# Fitting an antibody to a charged, loop-rich site

How can a binder grip a surface that water already solvates well? This site, on a murein L,D-transpeptidase catalytic domain family protein, mixed arginines, lysines and an aspartate with neutral polar groups and a few nonpolar side chains. Burying polar groups costs energy unless the binder replaces the water they lose.

Target sequence: MSLSARLSALAPDADPRVIDLAVKARECAISSGDATGQGERLAVIDYSMPSSRKRLWVFDLRNPRVLYTEYVAHGQGSGDNYARAFSNRDGSHQTSLGLFRTAEVYNGNNGYSLRMDGLEPGVNDNARSRAIVMHGAKYVDPSLVPKMGRIGRSHGCPAVRAEVAREIIDTLRGGQFVFSYYPDSRWLQSSRLLACPTRAGSRVVATR

Starting antibody Fv: VH: EVQLQESGPSLVKPSQTLSLTCSVTGDTILFDEWSWIRKFPGNKLEYMGYIFHDGSTYYHPSLKSRISITRDTSKNQYYLQLNSVTTEDTATYYCARSDLDYWGQGTSVTVSS VL: DIVLTQSPATLSVTPGDSVSLSCRASQSVIEMLHWYQQKSHESPRLLIKYVNELESGIPSRFSGSGSGTDFTLSINSVETEDFGMYFCQQSLDTPKTFGGGTKLEIK

Backbone model:
Amino acid sequence: MSLSARLSALAPDADPRVIDLAVKARECAISSGDATGQGERLAVIDYSMPSSRKRLWVFDLRNPRVLYTEYVAHGQGSGDNYARAFSNRDGSHQTSLGLFRTAEVYNGNNGYSLRMDGLEPGVNDNARSRAIVMHGAKYVDPSLVPKMGRIGRSHGCPAVRAEVAREIIDTLRGGQFVFSYYPDSRWLQSSRLLACPTRAGSRVVATR
Amino acid sequence: EVQLQESGPSLVKPSQTLSLTCSVTGDTILFDEWSWIRKFPGNKLEYMGYIFHDGSTYYHPSLKSRISITRDTSKNQYYLQLNSVTTEDTATYYCARSDLDYWGQGTSVTVSS
Amino acid sequence: DIVLTQSPATLSVTPGDSVSLSCRASQSVIEMLHWYQQKSHESPRLLIKYVNELESGIPSRFSGSGSGTDFTLSINSVETEDFGMYFCQQSLDTPKTFGGGTKLEIK
Repeated sequence: MSLSARLSALAPDADPRVIDLAVKARECAISSGDATGQGERLAVIDYSMPSSRKRLWVFDLRNPRVLYTEYVAHGQGSGDNYARAFSNRDGSHQTSLGLFRTAEVYNGNNGYSLRMDGLEPGVNDNARSRAIVMHGAKYVDPSLVPKMGRIGRSHGCPAVRAEVAREIIDTLRGGQFVFSYYPDSRWLQSSRLLACPTRAGSRVVATR
Repeated sequence: EVQLQESGPSLVKPSQTLSLTCSVTGDTILFDEWSWIRKFPGNKLEYMGYIFHDGSTYYHPSLKSRISITRDTSKNQYYLQLNSVTTEDTATYYCARSDLDYWGQGTSVTVSS
Repeated sequence: DIVLTQSPATLSVTPGDSVSLSCRASQSVIEMLHWYQQKSHESPRLLIKYVNELESGIPSRFSGSGSGTDFTLSINSVETEDFGMYFCQQSLDTPKTFGGGTKLEIK
């Protein structure tokens, strides 16, 4: 059974096509040299799902299991309960799609925060300069749904429930992967990591 | 039910500061963004700006030098200040929730000497 | 700024007529386009969000269509309570902008 199939079996509420894309994007990033080392933790966010449902899965890939299934906010510029617009642009307040490599943690205006580097030029590679981080937030709160019709929104950051933020951030810090999905036809058709042109034979030449 | 209500003066003299209050009931301003919009004579609507739940603000570029939006979370109120007004600032002013799904009743402000 | 151009500026109709109101954007707003009604002495009221999603409590005679740069609000069998101003609004880019409005008036 493939890794994608094993993860899908462990997360039955996740779309298996989304999990397959996330696993393939990670493998491509490692084999092509776009990411150094091997991150064995993978977060998958399915932004085609409403913010009022749990749409974040954090997997351990070495001993496959679901470590967390959680809510995650999108940027206010992306939509209301459903995200509909995404960008790499500073000032948009929109979520970015694609594969990210996690990096260091710090305490900022949003508290304990996880920096991420986007691995897809033109799609998410402004993440660091835009200060797109994973952080906890009180507005990521499913009890708001009856009144608001959704949870709260960020300025583009993937925000999680304050109660679990430190655990999730500590699980994902230090060179792991986050994959943010939406069925955006431009991204799906043009993403190098989803197509993986460097996996054609017995040898892949990578520049480091 | 979510209700927003504007309050403030209906007449302001040129060069003075326009100050308006939005009182919110049925929701908390601790989350999301809270907006000010104005409607000029002739039915032109202008989005003026907002205050976001973290206290940050965004202003329409044409107003940036003279607008201020602030809040008092203990009163569940947010405020508009517009400095150095002219007769061109005569409009109906509305406060609105982030998705512009709930609006206040509006308050008519005339700038005249 | 994204400019929204509404046409016609005024529509004069008899109750029972069906009408269409146009909104054209200066650049694509994808589906981030919303419609408001404003009757005399009232605040704007959200009718339709994201092109075609009817807000709760809005009569089914209202519908929306379009994509990208060209959008339409349709009212099937206009009722006397429908007369007033109609505005489109985009939320793709900051600042949010409104169209100039279409006045729906009794013939």

All structures and outcomes here were computed, not measured. Numbering is sequential along each chain, with binder residues marked VH or VL.

In the starting model, VH D32 and VH D99 formed salt bridges with target R150 and R153, while VH aromatic rings lay against target Y139 and H155. VL K49, VL E53 and VL D93 paired with target D80, R84 and R89, respectively. Each candidate was made from, and compared with, the best design so far, called the working design.

## The VH loops and VL CDR3

The first candidate combined VH G26->Y, VH F52->L and VH Y58->N: in summary, a large predicted setback. VH F52 had rested against target S154 and H155, VH G26 had grazed target K147, and VH Y58 had lacked a steady partner. The candidate could not be placed reliably, leaving the cause unresolved, and the starting design stayed.

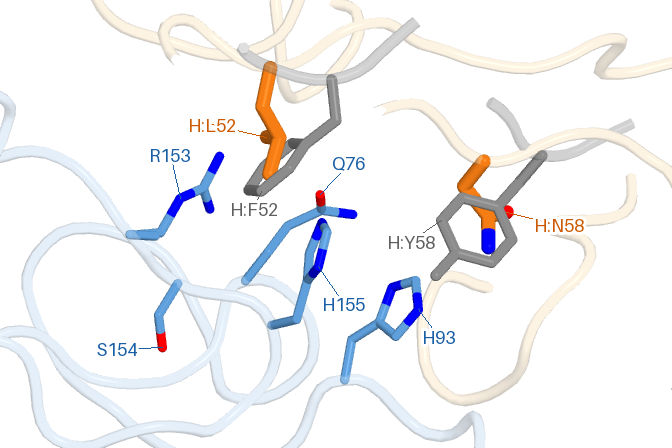
VH F52->L and VH Y58->N near target H93, S154 and H155, with old side chains gray, new ones orange and target residues blue. These views use one predicted model apiece and draw its polar contacts as dashes; some don't hold up in repeat predictions, and the text doesn't count them.

So, VH E33->D with VL T94->L versus the working design: the candidate was predicted to bind far tighter. The shorter VH D33 gave up a hydrogen bond to target Q76, while VL L94 gained faint contact with target G91 and H93. These small differences did not explain so large a gain. Both changes were carried forward.

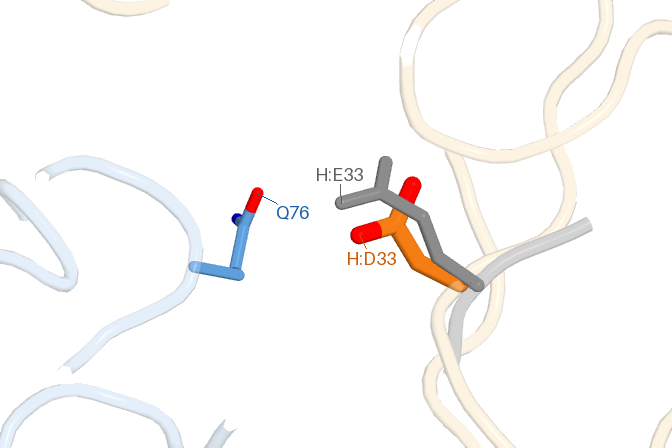
VH E33->D beside target Q76.

With VH F31->Y, VL I30->L and VL L92->N in place, modelled engagement of the target improved. VH Y31 still lay against target Y139, and VL L30 newly reached target A85. VL L92 had bonded to target Q94 through backbone; VL N92 hydrogen-bonded to that residue and added a backbone bond to target R89. An amide plausibly suited this polar loop, though no change was tested alone. All three were kept.

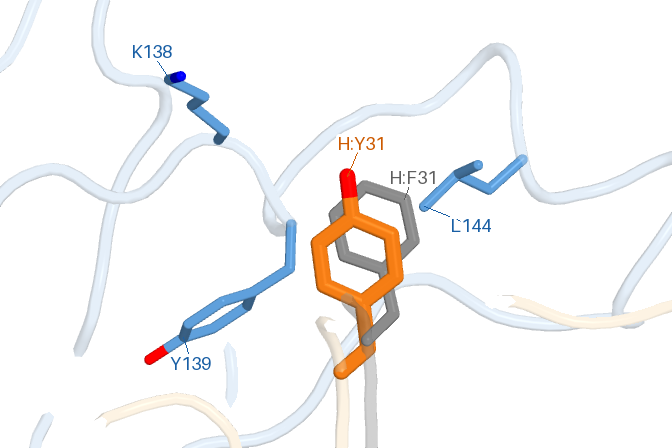
VH F31->Y beside target K138, Y139 and L144.

Predicted affinity following VH F52->Y and VL N92->D was roughly maintained. VH Y52 stayed against target H155 and hydrogen-bonded to the backbone of target R153, while VL D92 added a salt bridge with target R89. The new bonds may only have repaid the cost of shedding water. Neither change was adopted.

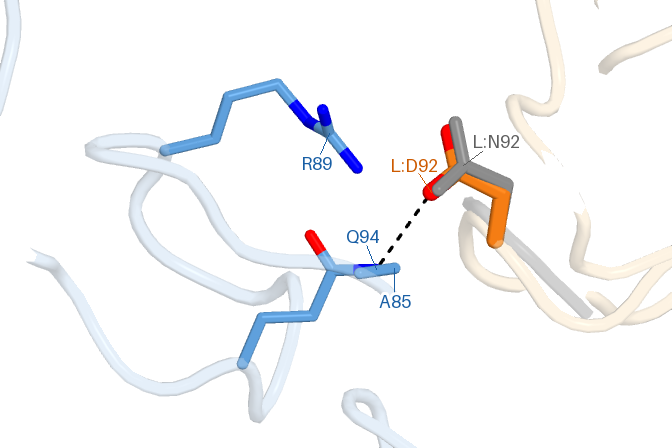
VL N92->D beside target A85, R89 and Q94.

## Around target R153 and D80

For VH D99->Y with VL N92->W, the computed verdict was a large setback. VH D99 had formed a salt bridge with target R153, and VL N92 had bonded to target R89 and Q94. No trustworthy structure emerged, so lost charge pairing and crowding by the rings remained conjectures. The working design stood.

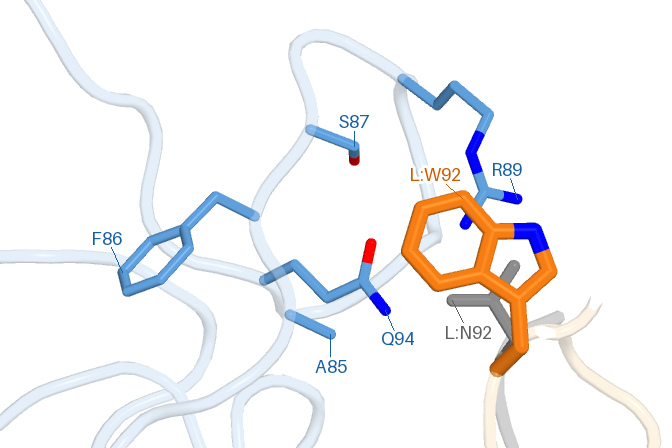
VL N92->W near target F86, R89 and Q94.

Set against the working design, the candidate with VH Y31->G and VL K49->M was predicted to bind far more weakly. Glycine removed the ring that had covered target Y139, and methionine removed the charge paired with target D80. Either loss could have mattered, but the new arrangement was uncertain. Both changes were dropped.

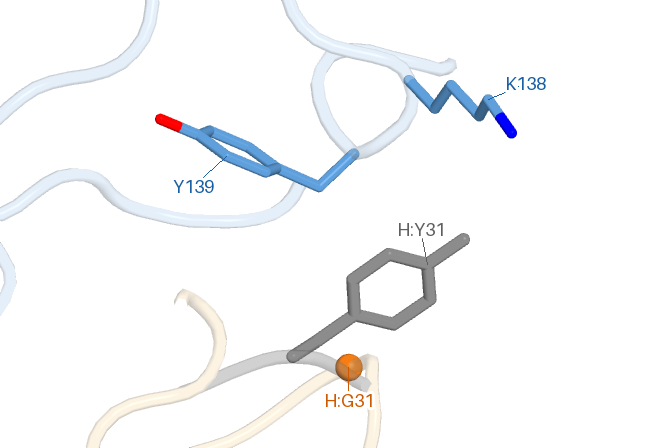
VH Y31->G laid onto the earlier design's pose, beside target K138 and Y139.

## The VL loops near target Q76 and A85

With VL L94->Q and VL P95->S in place, the target was predicted to be engaged better. VL Q94 preserved leucine's contact with target H93 and added hydrogen bonds to target Q76 and the backbone of target S92. VL position 95 had no steady partner before or after, and VL D93 lost its salt bridge with target R89. Glutamine's ability to both pack and bond probably helped, although replacing proline could also have relaxed the loop. Both changes joined the working design.

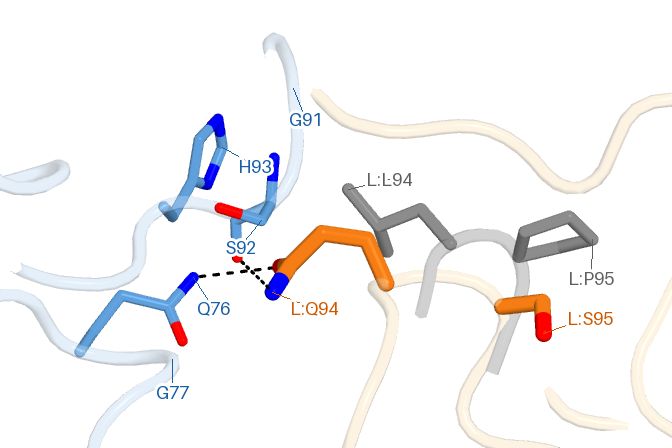
VL L94->Q and VL P95->S near target Q76, S92 and H93.

Following VL M32->I and VL K96->A, computed affinity decreased sharply. VL I32 still touched target A85, but VL A96 lost lysine's marginal contact with target Q76. Elsewhere, VH Y50 lost its hydrogen bond to target Q76, and VL L30 left target A85. The damage therefore seemed indirect, perhaps through altered support for neighbouring loops. The candidate was discarded.

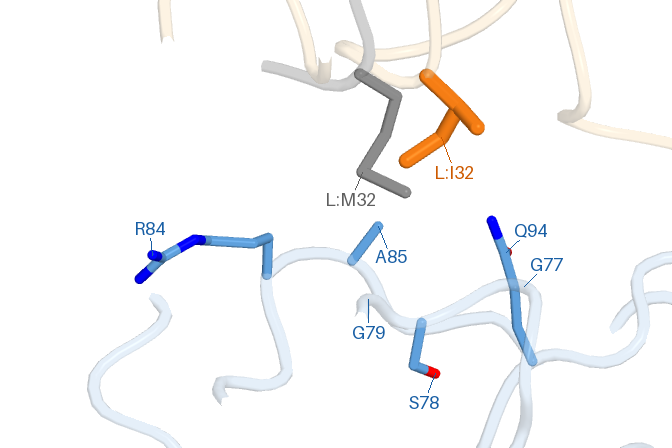
VL M32->I near target G79, R84 and A85.

## The patch at target H155 and Y139

The summary for VH F52->Q with VH S98->W was a predicted setback. VH Q52 hydrogen-bonded to target H93 and H155 but lacked the ring's packing against target Q76 and S154. VH W98 traded a hydrogen bond to target R153 for contact with target Q76. The binder shifted, separating VH Y31 from target Y139 and L144, and VH D32 from target R150. New contacts elsewhere apparently failed to compensate, and neither change was kept.

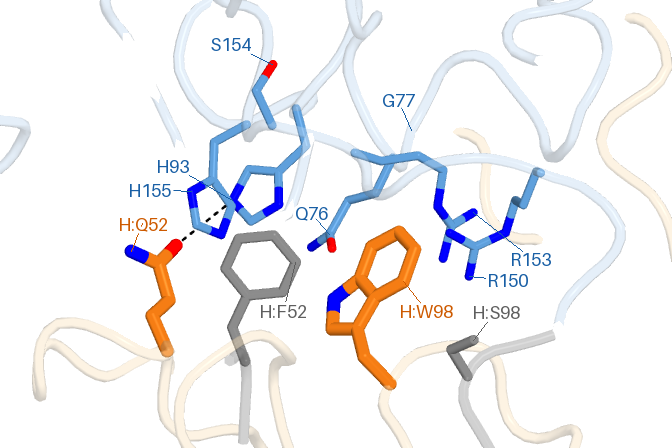
VH F52->Q and VH S98->W among target Q76, H93, R153 and H155.

So, VH F52->M, VL Y50->D and VL D93->E versus the working design: expected binding was far weaker. VH M52 retained only target H155 among the ring's partners, and VL E93 lost a faint contact with target R89. VL Y50 had covered target G79, D80 and R84; VL D50 paired with that arginine but brought negative charge close to target D80. Repulsion, reduced packing and the loss of bonds from VH D32 and VH S98 to target R153 may all have contributed. The working design stood.

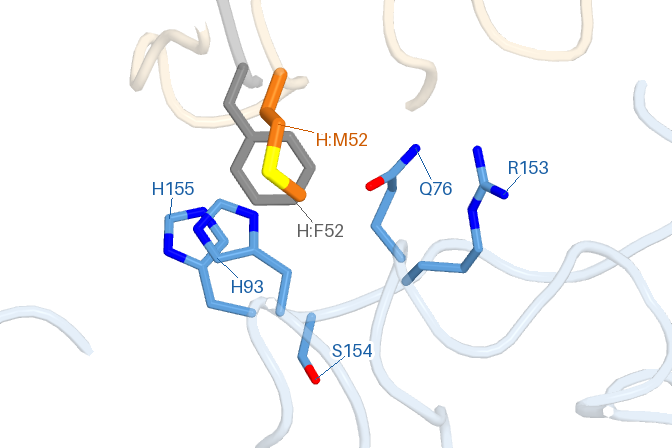
VH F52->M near target Q76, S154 and H155.

With VH Y31->R and VL N92->S in place, modelled engagement was far worse. VH Y31 had lain against target Y139 and L144, and VL N92 had bonded to target R89 and Q94. Arginine may have been unwelcome near the target's lysines, but no dependable pose was available to check this. The changes were set aside.

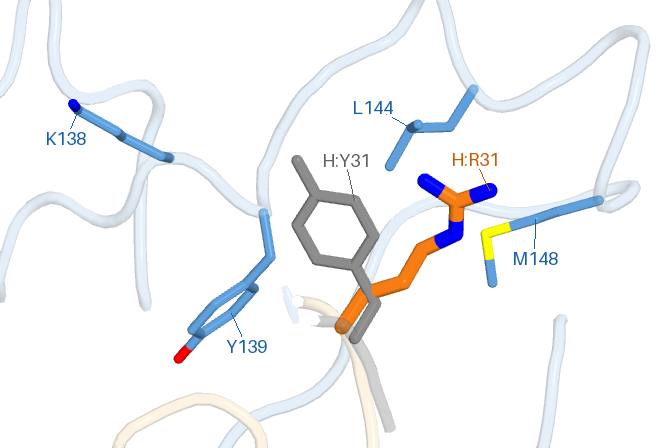
VH Y31->R near target K138, Y139, L144 and M148.

## The target loop from R84 to Q94 and its surroundings

Predicted affinity after VL L30->R and VL E53->H stayed about level. VL R30 kept contact with target A85 and hydrogen-bonded to target Q94 and the backbone of target F86, but approached the like charge of target R89. VL H53 touched target R84 without the former salt bridge. VL N92 lost bonds, while VH D33 gained a salt bridge with target R153. Gains and losses seemingly cancelled, and the working design was retained.

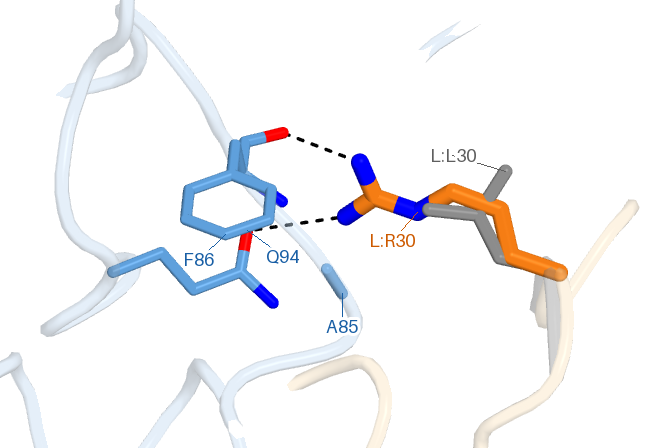
VL L30->R beside target A85, F86 and Q94.

VH F52->D with VL N92->Y amounted to a computed setback. VH D52 replaced broad aromatic packing with a hydrogen bond to target H155. VL Y92 leaned on and bonded to target R89, but held target Q94 only through a backbone bond. Losing the VH ring was a plausible cause, though not an isolated one. Neither change was adopted.

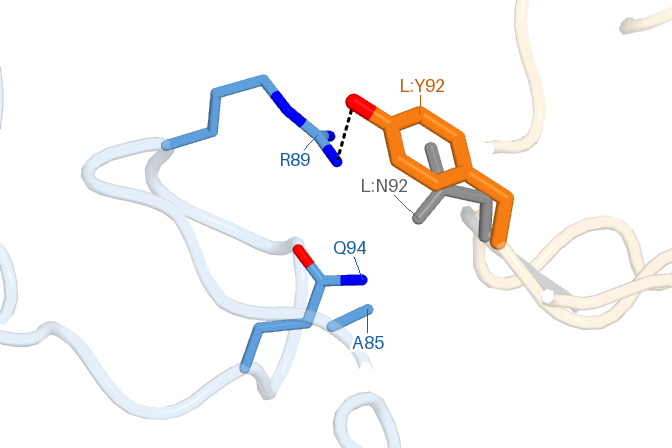
VL N92->Y beside target A85, R89 and Q94.

Compared with the working design, the candidate carrying VH Y31->F, VH H53->G and VL Q94->L was predicted to bind much more weakly. VH F31 still covered target Y139 and L144, but VH G53 lost histidine's contact with target Y139 and its bond to the backbone of target R153. VL L94 touched target H93 without bonding to target Q76 or S92, and VH Y50 also lost its bond to target Q76. Added packing apparently could not replace these interactions, and the candidate was dropped.

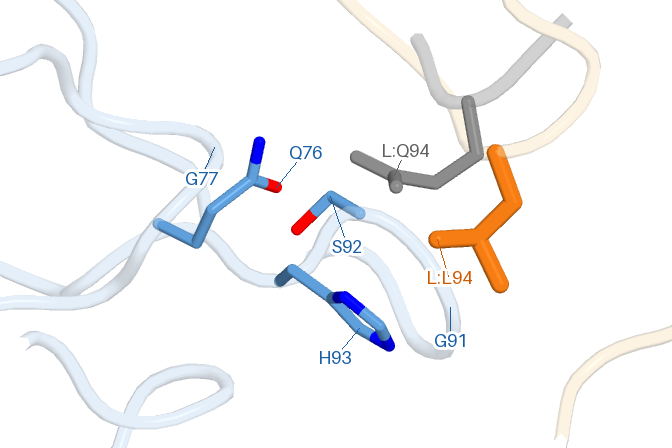
VL Q94->L near target Q76, S92 and H93.

With VH D32->K, VL M32->F and VL D93->N in place, predicted engagement was far worse. VH D32 had paired with target R150 and R153, VL M32 had rested on target A85, and VL D93 had only brushed target R89. Reversing a charge beside arginines was a likely penalty, although the complex could not be modelled with confidence. The changes were rejected.

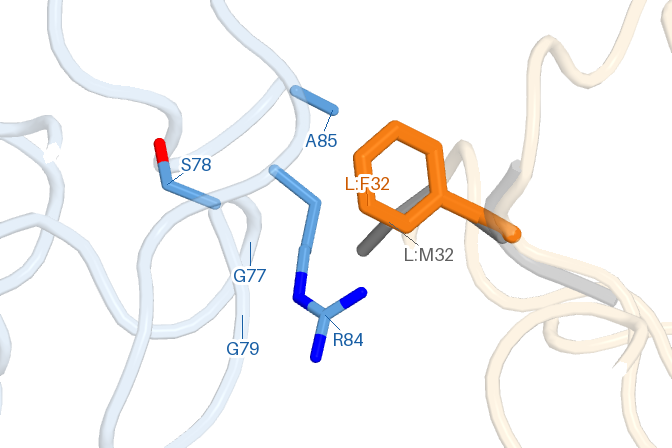
VL M32->F laid onto the earlier design's pose, near target G79, R84 and A85.

## The whole interface

The best design carried VH F31->Y and E33->D, with VL I30->L, L92->N, T94->Q (by way of leucine) and P95->S. It was predicted to bind far better than the start, with a confidently modelled interface.

Final sequence: VH: EVQLQESGPSLVKPSQTLSLTCSVTGDTILYDDWSWIRKFPGNKLEYMGYIFHDGSTYYHPSLKSRISITRDTSKNQYYLQLNSVTTEDTATYYCARSDLDYWGQGTSVTVSS VL: DIVLTQSPATLSVTPGDSVSLSCRASQSVLEMLHWYQQKSHESPRLLIKYVNELESGIPSRFSGSGSGTDFTLSINSVETEDFGMYFCQQSNDQSKTFGGGTKLEIK

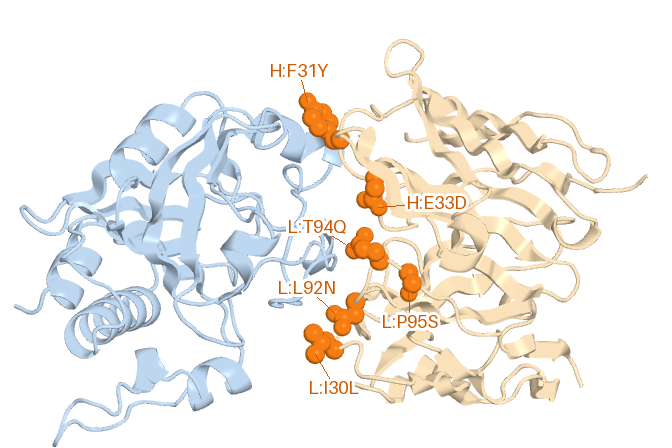
The final complex, with the target pale blue, the binder pale orange and side chains that differ from the start as orange spheres.

The predictions favored rings for broad packing: VH Y31 and VH H53 at target Y139, VH F52 at target H155, and VL Y50 across target G79, D80 and R84. They favored complementary charges, with VH D32 and VH D99 at the target's R150 and R153 patch, and VL K49 at target D80. Hydrogen bonding came from VH Y50, VH S98 and amides at VL 92 and 94, while nonpolar VL L30 and VL M32 covered target A85.

Because changes came in groups, these preferences remained inferences. Tyrosine at VH 52 with aspartate at VL 92 was tolerated, as was arginine at VL 30 with histidine at VL 53. The predictions disfavored candidates that stripped away contacting rings, put bulky aromatics at VH 98, VH 99 or VL 92, replaced VL M32, or introduced a repelling charge at VH 32 or VL 50.